# Nanobody recognition of a cyanobacterial endonuclease domain-containing protein

The target is an endonuclease domain-containing protein from Cyanobacteriota, possibly a single domain of it.

Target sequence: MTDLDLSLLSGRNRRIPEILLQRARELRLRQTTAECILWECLRSRRLHGFKFRRQHNIGRFIADFYCHEAKLVIELDGLVHKRQPEKDAERDAWMQACGLKVLRFENRRVFDDIEEVLEDIGRCLPG

Starting nanobody, numbered sequentially along the chain: DVQLQASGGGSVQAGGSLRLSCVASQNIADVQIIGWYRQVPGSQRERVALILLGLLIYAGSVEGRFTISRDNAKNSIYLQMNNLKPEDSAVYYCRAFFNYFYWGQGTQVTVSS

Co-folded model of the target and the binder:
């Protein structure tokens, strides 16, 4: 099934065929953000029995996910401005000084390579 | 420990169909990642189909021909393979995430020209 062009279906007063609206709704209901997908895989100790926290404060920064037992920070990188190397370097240096390990994944990998993402995270957990 | 028992492989002529089954030793109702993978000798295993949080994801080479499904009441995972091609010949494995990833034993699929 090819992707529907959601820009053609969003926010207007024109009548759109009901079948196209239904398919757009179905696609939206099946689509979740990379953060939500990864959280569903990590929550409730689902990965190797370890507790992950979401949107966790660590000093001046907020980690997308954090496992205290493993001292492991997980960051999902969006595509806005691709990357901000200077801010990332400062953040990484500070976290390393605190004894934290940082894993970064592009959002698309959660959809394309979720198995490898979870395996990479699992390799950083004590075990 | 989780056991996954795959079956349903065999030999079939090109254009034919096969249905693979995989039975889990534990309840799969809460399992969010379930998939079928295949391996041709000399290559790495490749994903064929995945159920990820209810989303069905297929390799491009099988889209429109293969269908992954599950029956939670029977703790079973299925792969319906239609319009089979010689390129689909491989050992097929089911895989599921129960807090670790577990692999099923392989089941051979052979498609003759």
């Amino acid at each position: 099934m090819t992707d529907l062009d959601l820009s053609l279906l969003s926010g207007r007063n024109r009548r759109i065929p009901e079948i196209l609206l239904q398919r757009a709704r179905e696609l939206r209901l099946r689509q979740t953000t990379a953060e939500c997908i990864l959280w569903e895989c990590l929550r409730s100790r689902r990965l190797h029995g370890f507790k992950f926290r979401r949107q966790h404060n660590i000093g001046r920064f907020i980690a997308d996910f954090y496992c205290h037992e493993a001292k492991l920070v997980i960051e999902l990188d969006g595509l806005v401005h691709k990357r901000q190397p200077e801010k990332d370097a400062e953040r990484d240096a500070w976290m390393q000084a605190c004894g934290l390990k940082v894993l970064r994944f592009e959002n698309r990998r959660v959809f394309d390579d979720i198995e490898e993402v979870l395996e990479d995270i699992g390799r950083c957990l004590p075990g | 420990d989780v056991q996954l028992q795959a079956s349903g492989g065999g030999s079939v002529q090109a254009g034919g169909s096969l249905r693979l089954s995989c039975v889990a030793s534990q309840n799969i109702a809460d399992v969010q990642i379930i998939g079928w993978y295949r391996q041709v000798p000399g290559s790495q295993r490749e994903r064929v189909a995945l159920i990820l949080l209810g989303l069905l994801i297929y390799a491009g080479s099988v889209e429109g021909r293969f269908t992954i499904s599950r029956d939670n009441a029977k703790n079973s995972i299925y792969l319906q393979m239609n319009n089979l091609k010689p390129e689909d010949s491989a050992v097929y494995y089911c895989r599921a995430f129960f807090n670790y990833f577990y692999w099923g034993q392989g089941t051979q699929v052979t498609v003759s020209s």

All structures and effects are computed rather than measured, with each outcome resting on a prediction model's score for the interface.

## 1. I33P

Binder I33, in CDR1, grazes target C41, I114 and L118. The edit I33P is predicted to weaken binding, so the starting sequence remains the working design.

Proline rests against I114 alone, while binder Y37 gains packing against target E115. The short ring probably covers this hydrophobic patch less well, and it may also constrain the backbone unfavorably.

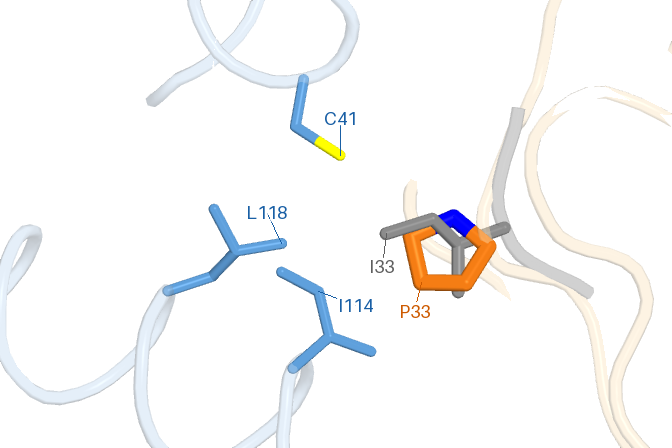
I33P near target C41, I114 and L118, with the old binder laid onto the new pose; the old side chain is gray, the new one orange and the target's residues blue. These views use one predicted model apiece and draw its polar contacts as dashes; the text goes by what most predictions agree on, which may be fewer bonds.

## 2. F101L

In CDR3, binder F101 lies against target E115, L118 and E119. With F101L, the design is inferior by the score and is set aside.

Leucine keeps both glutamate contacts but loses L118, and the pose shifts. The broader phenyl ring seems better able to span this stretch of helix.

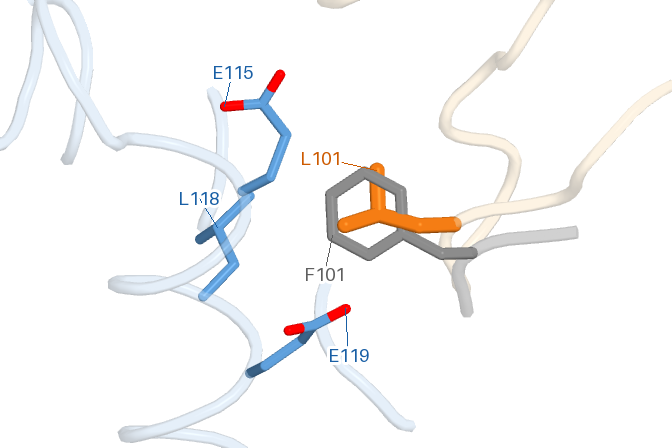
F101L with target E115, L118 and E119.

## 3. I33L and F101R

I33L changes the binder's light contact with target C41, I114 and L118, while F101R replaces the ring lying on E115, L118 and E119. Together they are expected to reduce affinity sharply, and neither is kept.

No reliable pose emerges, so new contacts cannot be assigned. Arginine might seem suited to the glutamates, but it sacrifices an aromatic surface next to L118. That cost is plausible, although either edit could be responsible.

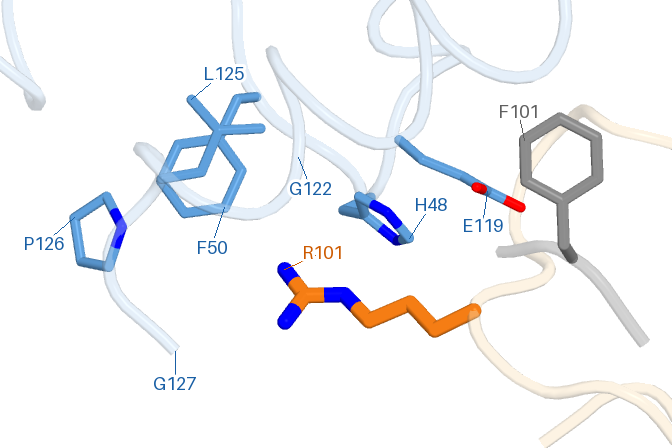
F101R with target H48, F50, E119, G122, L125, P126 and G127.

## 4. L50T

Binder L50, in CDR2, packs against target E115. L50T is predicted to diminish binding, and leucine stays.

Threonine only brushes E115, and the pose moves. Binder I33 gains packing with this glutamate and binder R95 a salt bridge, but binder R47 loses its own bridge to it. The smaller, polar side chain may unsettle the arrangement around E115.

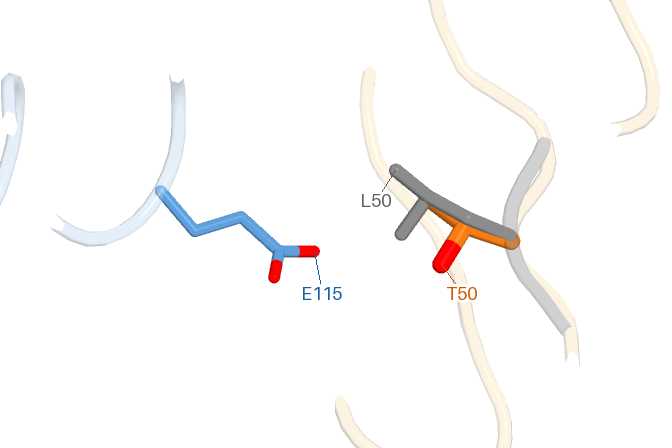
L50T beside target E115, with the old binder laid onto the new pose.

## 5. L55F and R95G

L55F alters a CDR2 residue with no steady target contact, and R95G removes a CDR3 side chain that forms a salt bridge with target E119. Predicted binding is essentially unchanged, and the pair is not adopted.

Neither new residue engages the target steadily. In a shifted pose, binder Y37, R47 and F97 gain contacts with target E115, the F111 backbone and C41, respectively, while binder F101 leaves L118 and E119. These gains may offset the losses, but the two edits cannot be judged separately.

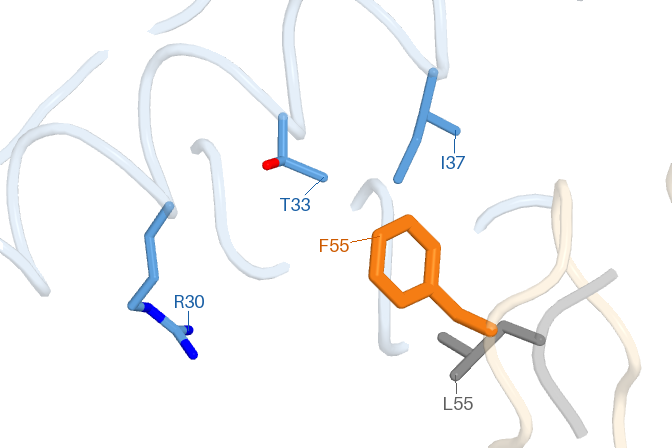
L55F with target R30, T33 and I37.

## 6. G54D

Binder G54, in CDR2, makes no lasting contact with the target. G54D is predicted to strengthen binding and enters the working design.

Aspartate makes no lasting contact either, so direct interactions do not explain the gain. An effect on loop conformation or longer-range electrostatics is possible.

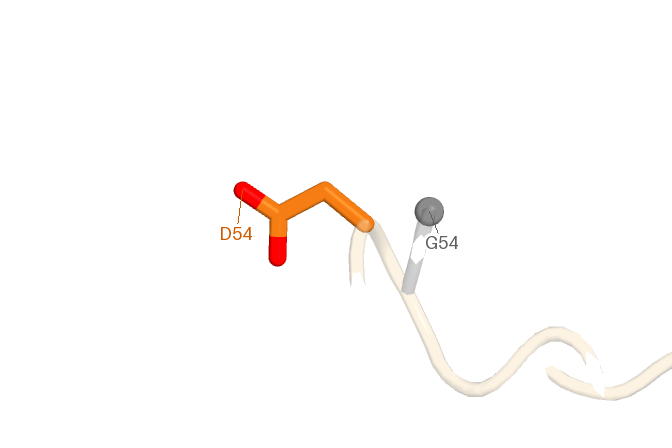
G54D, with no target residue close enough to be drawn.

## 7. Q32R and I57K

Binder Q32, in CDR1, packs against target R46, and binder I57, in CDR2, skims target F111. The combination of Q32R and I57K is superior by the score, and both edits are carried forward.

R32 keeps the packing and forms a salt bridge with target E40, although it approaches the like charges of target R43 and R46. K57 packs on F111, hydrogen-bonds to its backbone and pairs with target D112. Long, basic side chains appear to reach acidic partners that the old residues left unused, though the share due to each is unresolved.

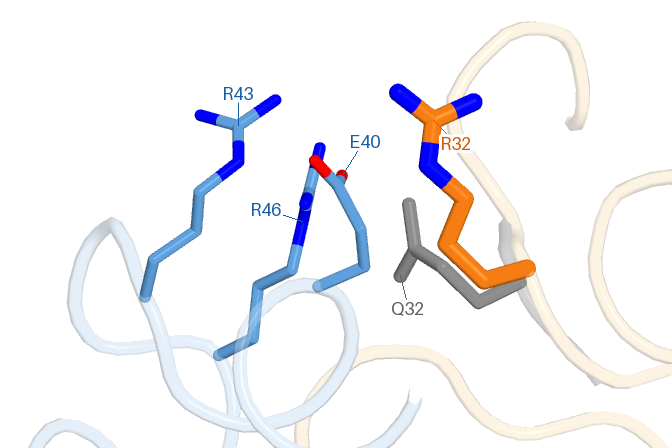
Q32R with target E40, R43 and R46, the old binder laid onto the new pose.

## 8. F97Y

In the working design, the ring of CDR3 residue F97 sits against target L47 and L118. F97Y is expected to reduce affinity, so phenylalanine is retained.

Tyrosine keeps both contacts and adds a hydrogen bond to the target R46 backbone. At target E115, binder R95 gains a salt bridge and binder L50 loses its packing. The extra bonds may not repay the cost of fitting a hydroxyl into a largely nonpolar site.

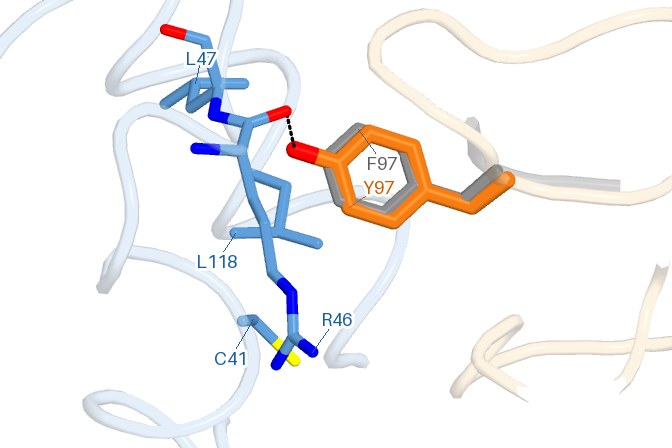
F97Y with target C41, R46, L47 and L118.

## 9. D30E and R95I

Two binder salt bridges are at stake in D30E and R95I: CDR1 residue D30 pairs with target R46, and R95 with target E119. The design is far inferior by the score and is discarded.

E30 hardly reaches R46, and I95 has no stable partner. Despite new contacts from binder R47 and W103, the R47 bridge to target E115 disappears, as do binder L50's packing and binder K57's hydrogen bond. Losing several charge pairs probably matters, but neither edit can be singled out.

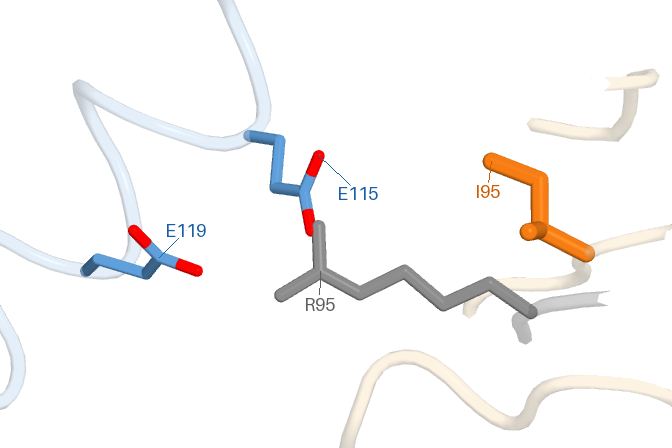
R95I with target E115 and E119.

## 10. L55P

Binder L55 now makes glancing contact with target I37 and F111. L55P is predicted to weaken binding greatly and is rejected.

Proline has no steady contact, and binder I33 replaces L50 in packing against target E115. Such modest changes hardly explain so large an effect. Proline's restricted backbone may distort CDR2, which also carries the contact residues L52, L53 and K57.

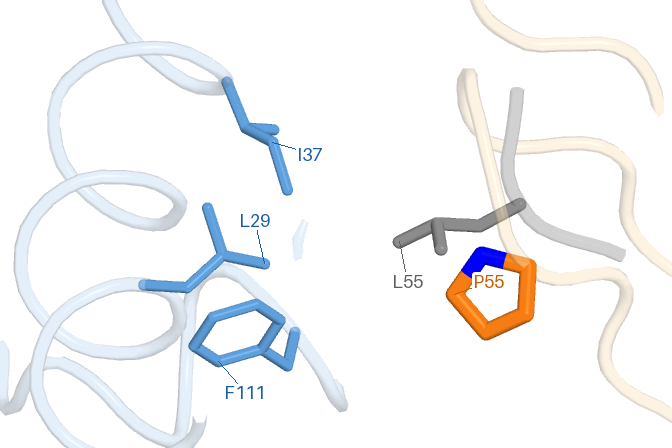
L55P with target L29, I37 and F111.

## 11. R32Q and F97W

R32Q restores the original glutamine where binder R32 bridges to target E40 and packs on R46. F97W enlarges the binder ring that touches target L47 and L118. A steep drop in affinity is expected, and the working design stands.

Q32 only grazes E40 and R46. W97 keeps both leucine contacts and adds R46, which binder N99 also touches. The lost salt bridge, an oversized ring or both could account for the decline.

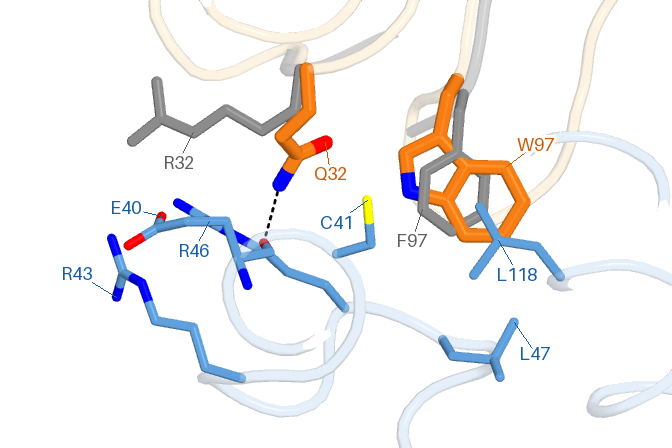
F97W and R32Q with target E40, C41, R43, R46, L47 and L118.

## 12. L55M

L55M revisits the binder leucine that lightly touches target I37 and F111. The score is about level, and leucine remains.

Methionine packs against I37 without an evident benefit. Considered alongside the proline result, this suggests that position 55 depends more on backbone freedom than on a particular side-chain contact.

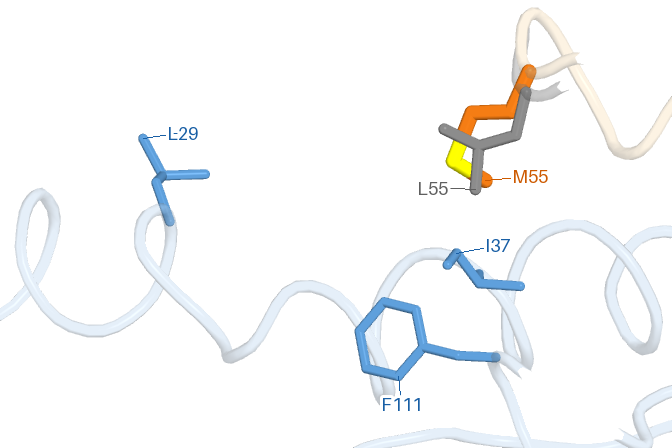
L55M with target L29, I37 and F111.

## 13. Y100I

Binder Y100, in CDR3, leans on target H48. Y100I is predicted to diminish binding and is not carried forward.

Isoleucine still touches H48, so the difference may lie in the quality of the contact. A flat aromatic ring probably complements the histidine ring better than a branched aliphatic group does.

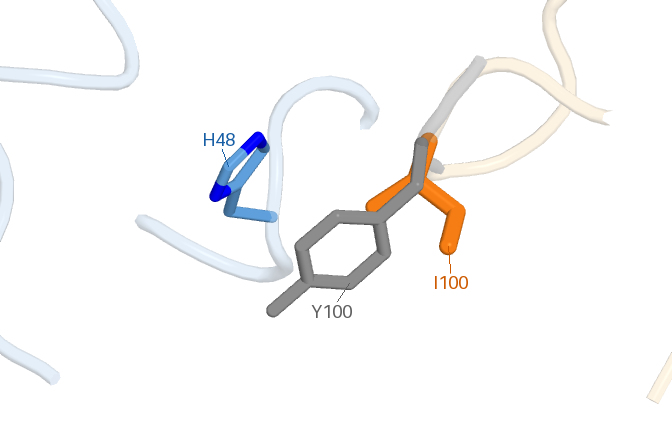
Y100I beside target H48.

## 14. K57V

Binder K57 packs on target F111, hydrogen-bonds to its backbone and forms a salt bridge with D112. Affinity is expected to fall with K57V, so lysine stays.

Valine, short and uncharged, keeps none of these interactions. This single edit supports a contribution from lysine itself, probably through its reach and its terminal amino group.

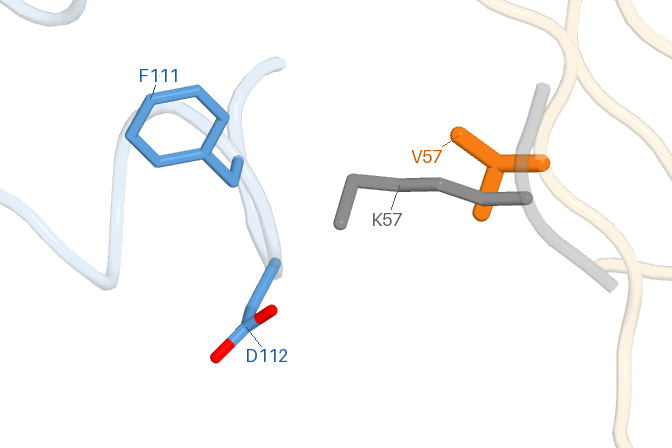
K57V with target F111 and D112.

## 15. L52G

In CDR2, binder L52 nestles against target I37 and I114. L52G is predicted to weaken binding severely, and the working design is unchanged.

Glycine loses both contacts. Binder L55 moves onto the two isoleucines and binder F97 reaches target C41, but binder L50's packing and K57's hydrogen bond are lost. L52 appears to be a hydrophobic anchor that its neighbors cannot replace.

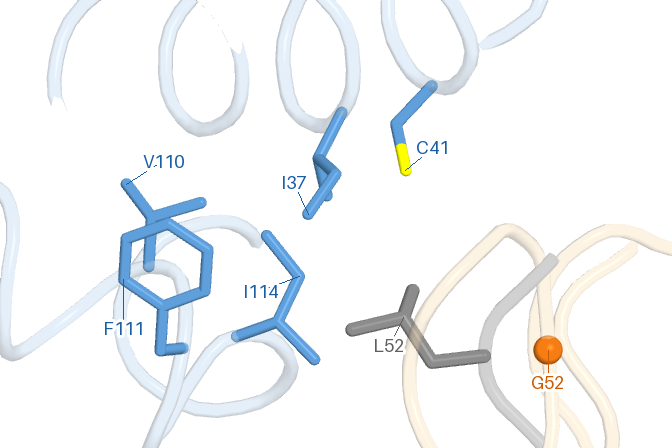
L52G with target I37, C41, V110, F111 and I114.

## 16. D54E

Binder D54 has no persistent target partner. D54E leaves predicted binding much the same, and aspartate is kept.

Glutamate also lacks a steady contact. The two acids seem interchangeable, which fits an indirect role that does not depend on exact side-chain length.

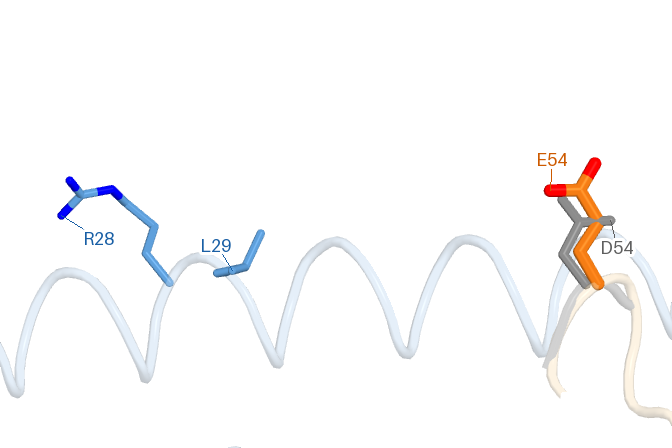
D54E with target R28 and L29.

## 17. N99Q

Binder N99, in CDR3, shares a backbone-to-backbone hydrogen bond with target H48. N99Q is predicted to boost binding and joins the working design.

Glutamine preserves that bond, adds one to the target R45 backbone and packs against R46. Binder F97 also meets R46. At target E115, binder I33 gains packing and binder R95 a salt bridge, while binder L50 loses contact. The extra methylene probably lets the amide reach farther along the target loop.

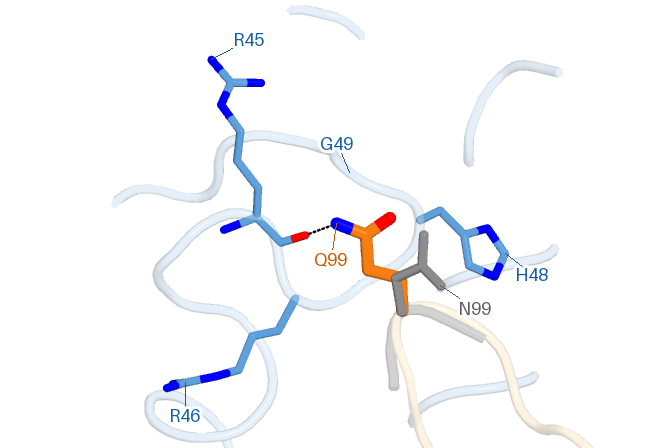
N99Q with target R45, R46, H48 and G49.

## 18. R95T

Binder R95 now forms salt bridges with both target E115 and E119. The R95T design is inferior by the score, so arginine is retained.

Threonine holds neither glutamate. Binder Q99 gains packing on target H48, but binder I33 leaves E115 and binder F101 leaves E119. A long cation seems valuable in this pose, although the neutral outcome of L55F with R95G suggests that its loss can be offset in another setting.

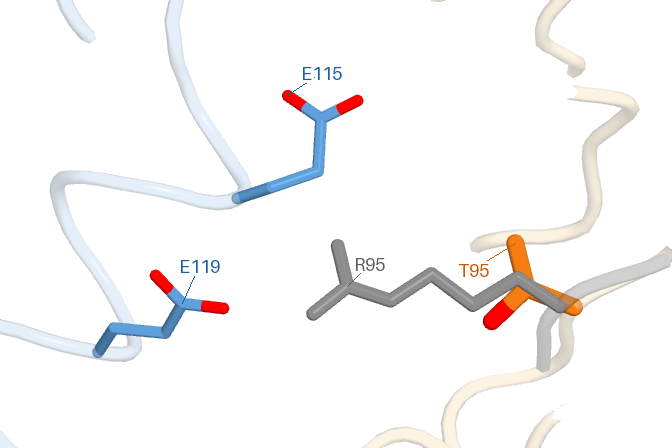
R95T with target E115 and E119.

## The resulting design

The best design overall comes from step 17 and carries Q32R, G54D, I57K and N99Q. It is far superior to the start by the score, and its interface is predicted with confidence.

Final sequence: DVQLQASGGGSVQAGGSLRLSCVASQNIADVRIIGWYRQVPGSQRERVALILLDLLKYAGSVEGRFTISRDNAKNSIYLQMNNLKPEDSAVYYCRAFFQYFYWGQGTQVTVSS

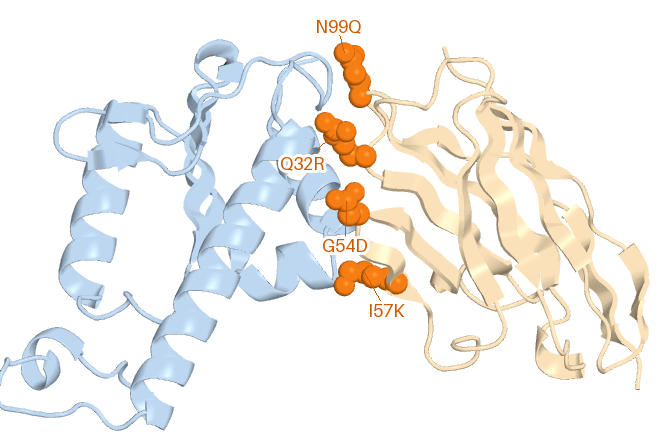
The whole final complex, with the target in pale blue, the binder in pale orange and the side chains that differ from the start as orange spheres.

## What this target wants from a binder

The predictions favor hydrophobic cover for the target's helices. Binder L52 and L53 pack on target I37, and binder L52 and I33 on target I114. Phenylalanines at binder 97 and 101 flank target L118, and an aromatic residue at binder 100 suits target H48.

They also favor long, basic side chains facing the target's acids. Binder R32 pairs with E40, binder R47 with E115, and binder R95 with E115 and E119, while binder Y37 hydrogen-bonds to E115. Binder K57 holds the target F111 backbone, although its bridge to D112 is not evident in the final model. At the target's basic loop, binder D30 pairs with R46 and binder Q99 bonds to the R45 and H48 backbones. Aspartate and glutamate serve about equally at binder 54, for reasons the contacts do not reveal.

The predictions argue against proline at binder 33 or 55, smaller side chains at 50, 52, 57 or 101, and tyrosine at 97. An added contact is not enough on its own: the favored designs extend their polar interactions while keeping the hydrophobic anchors in place.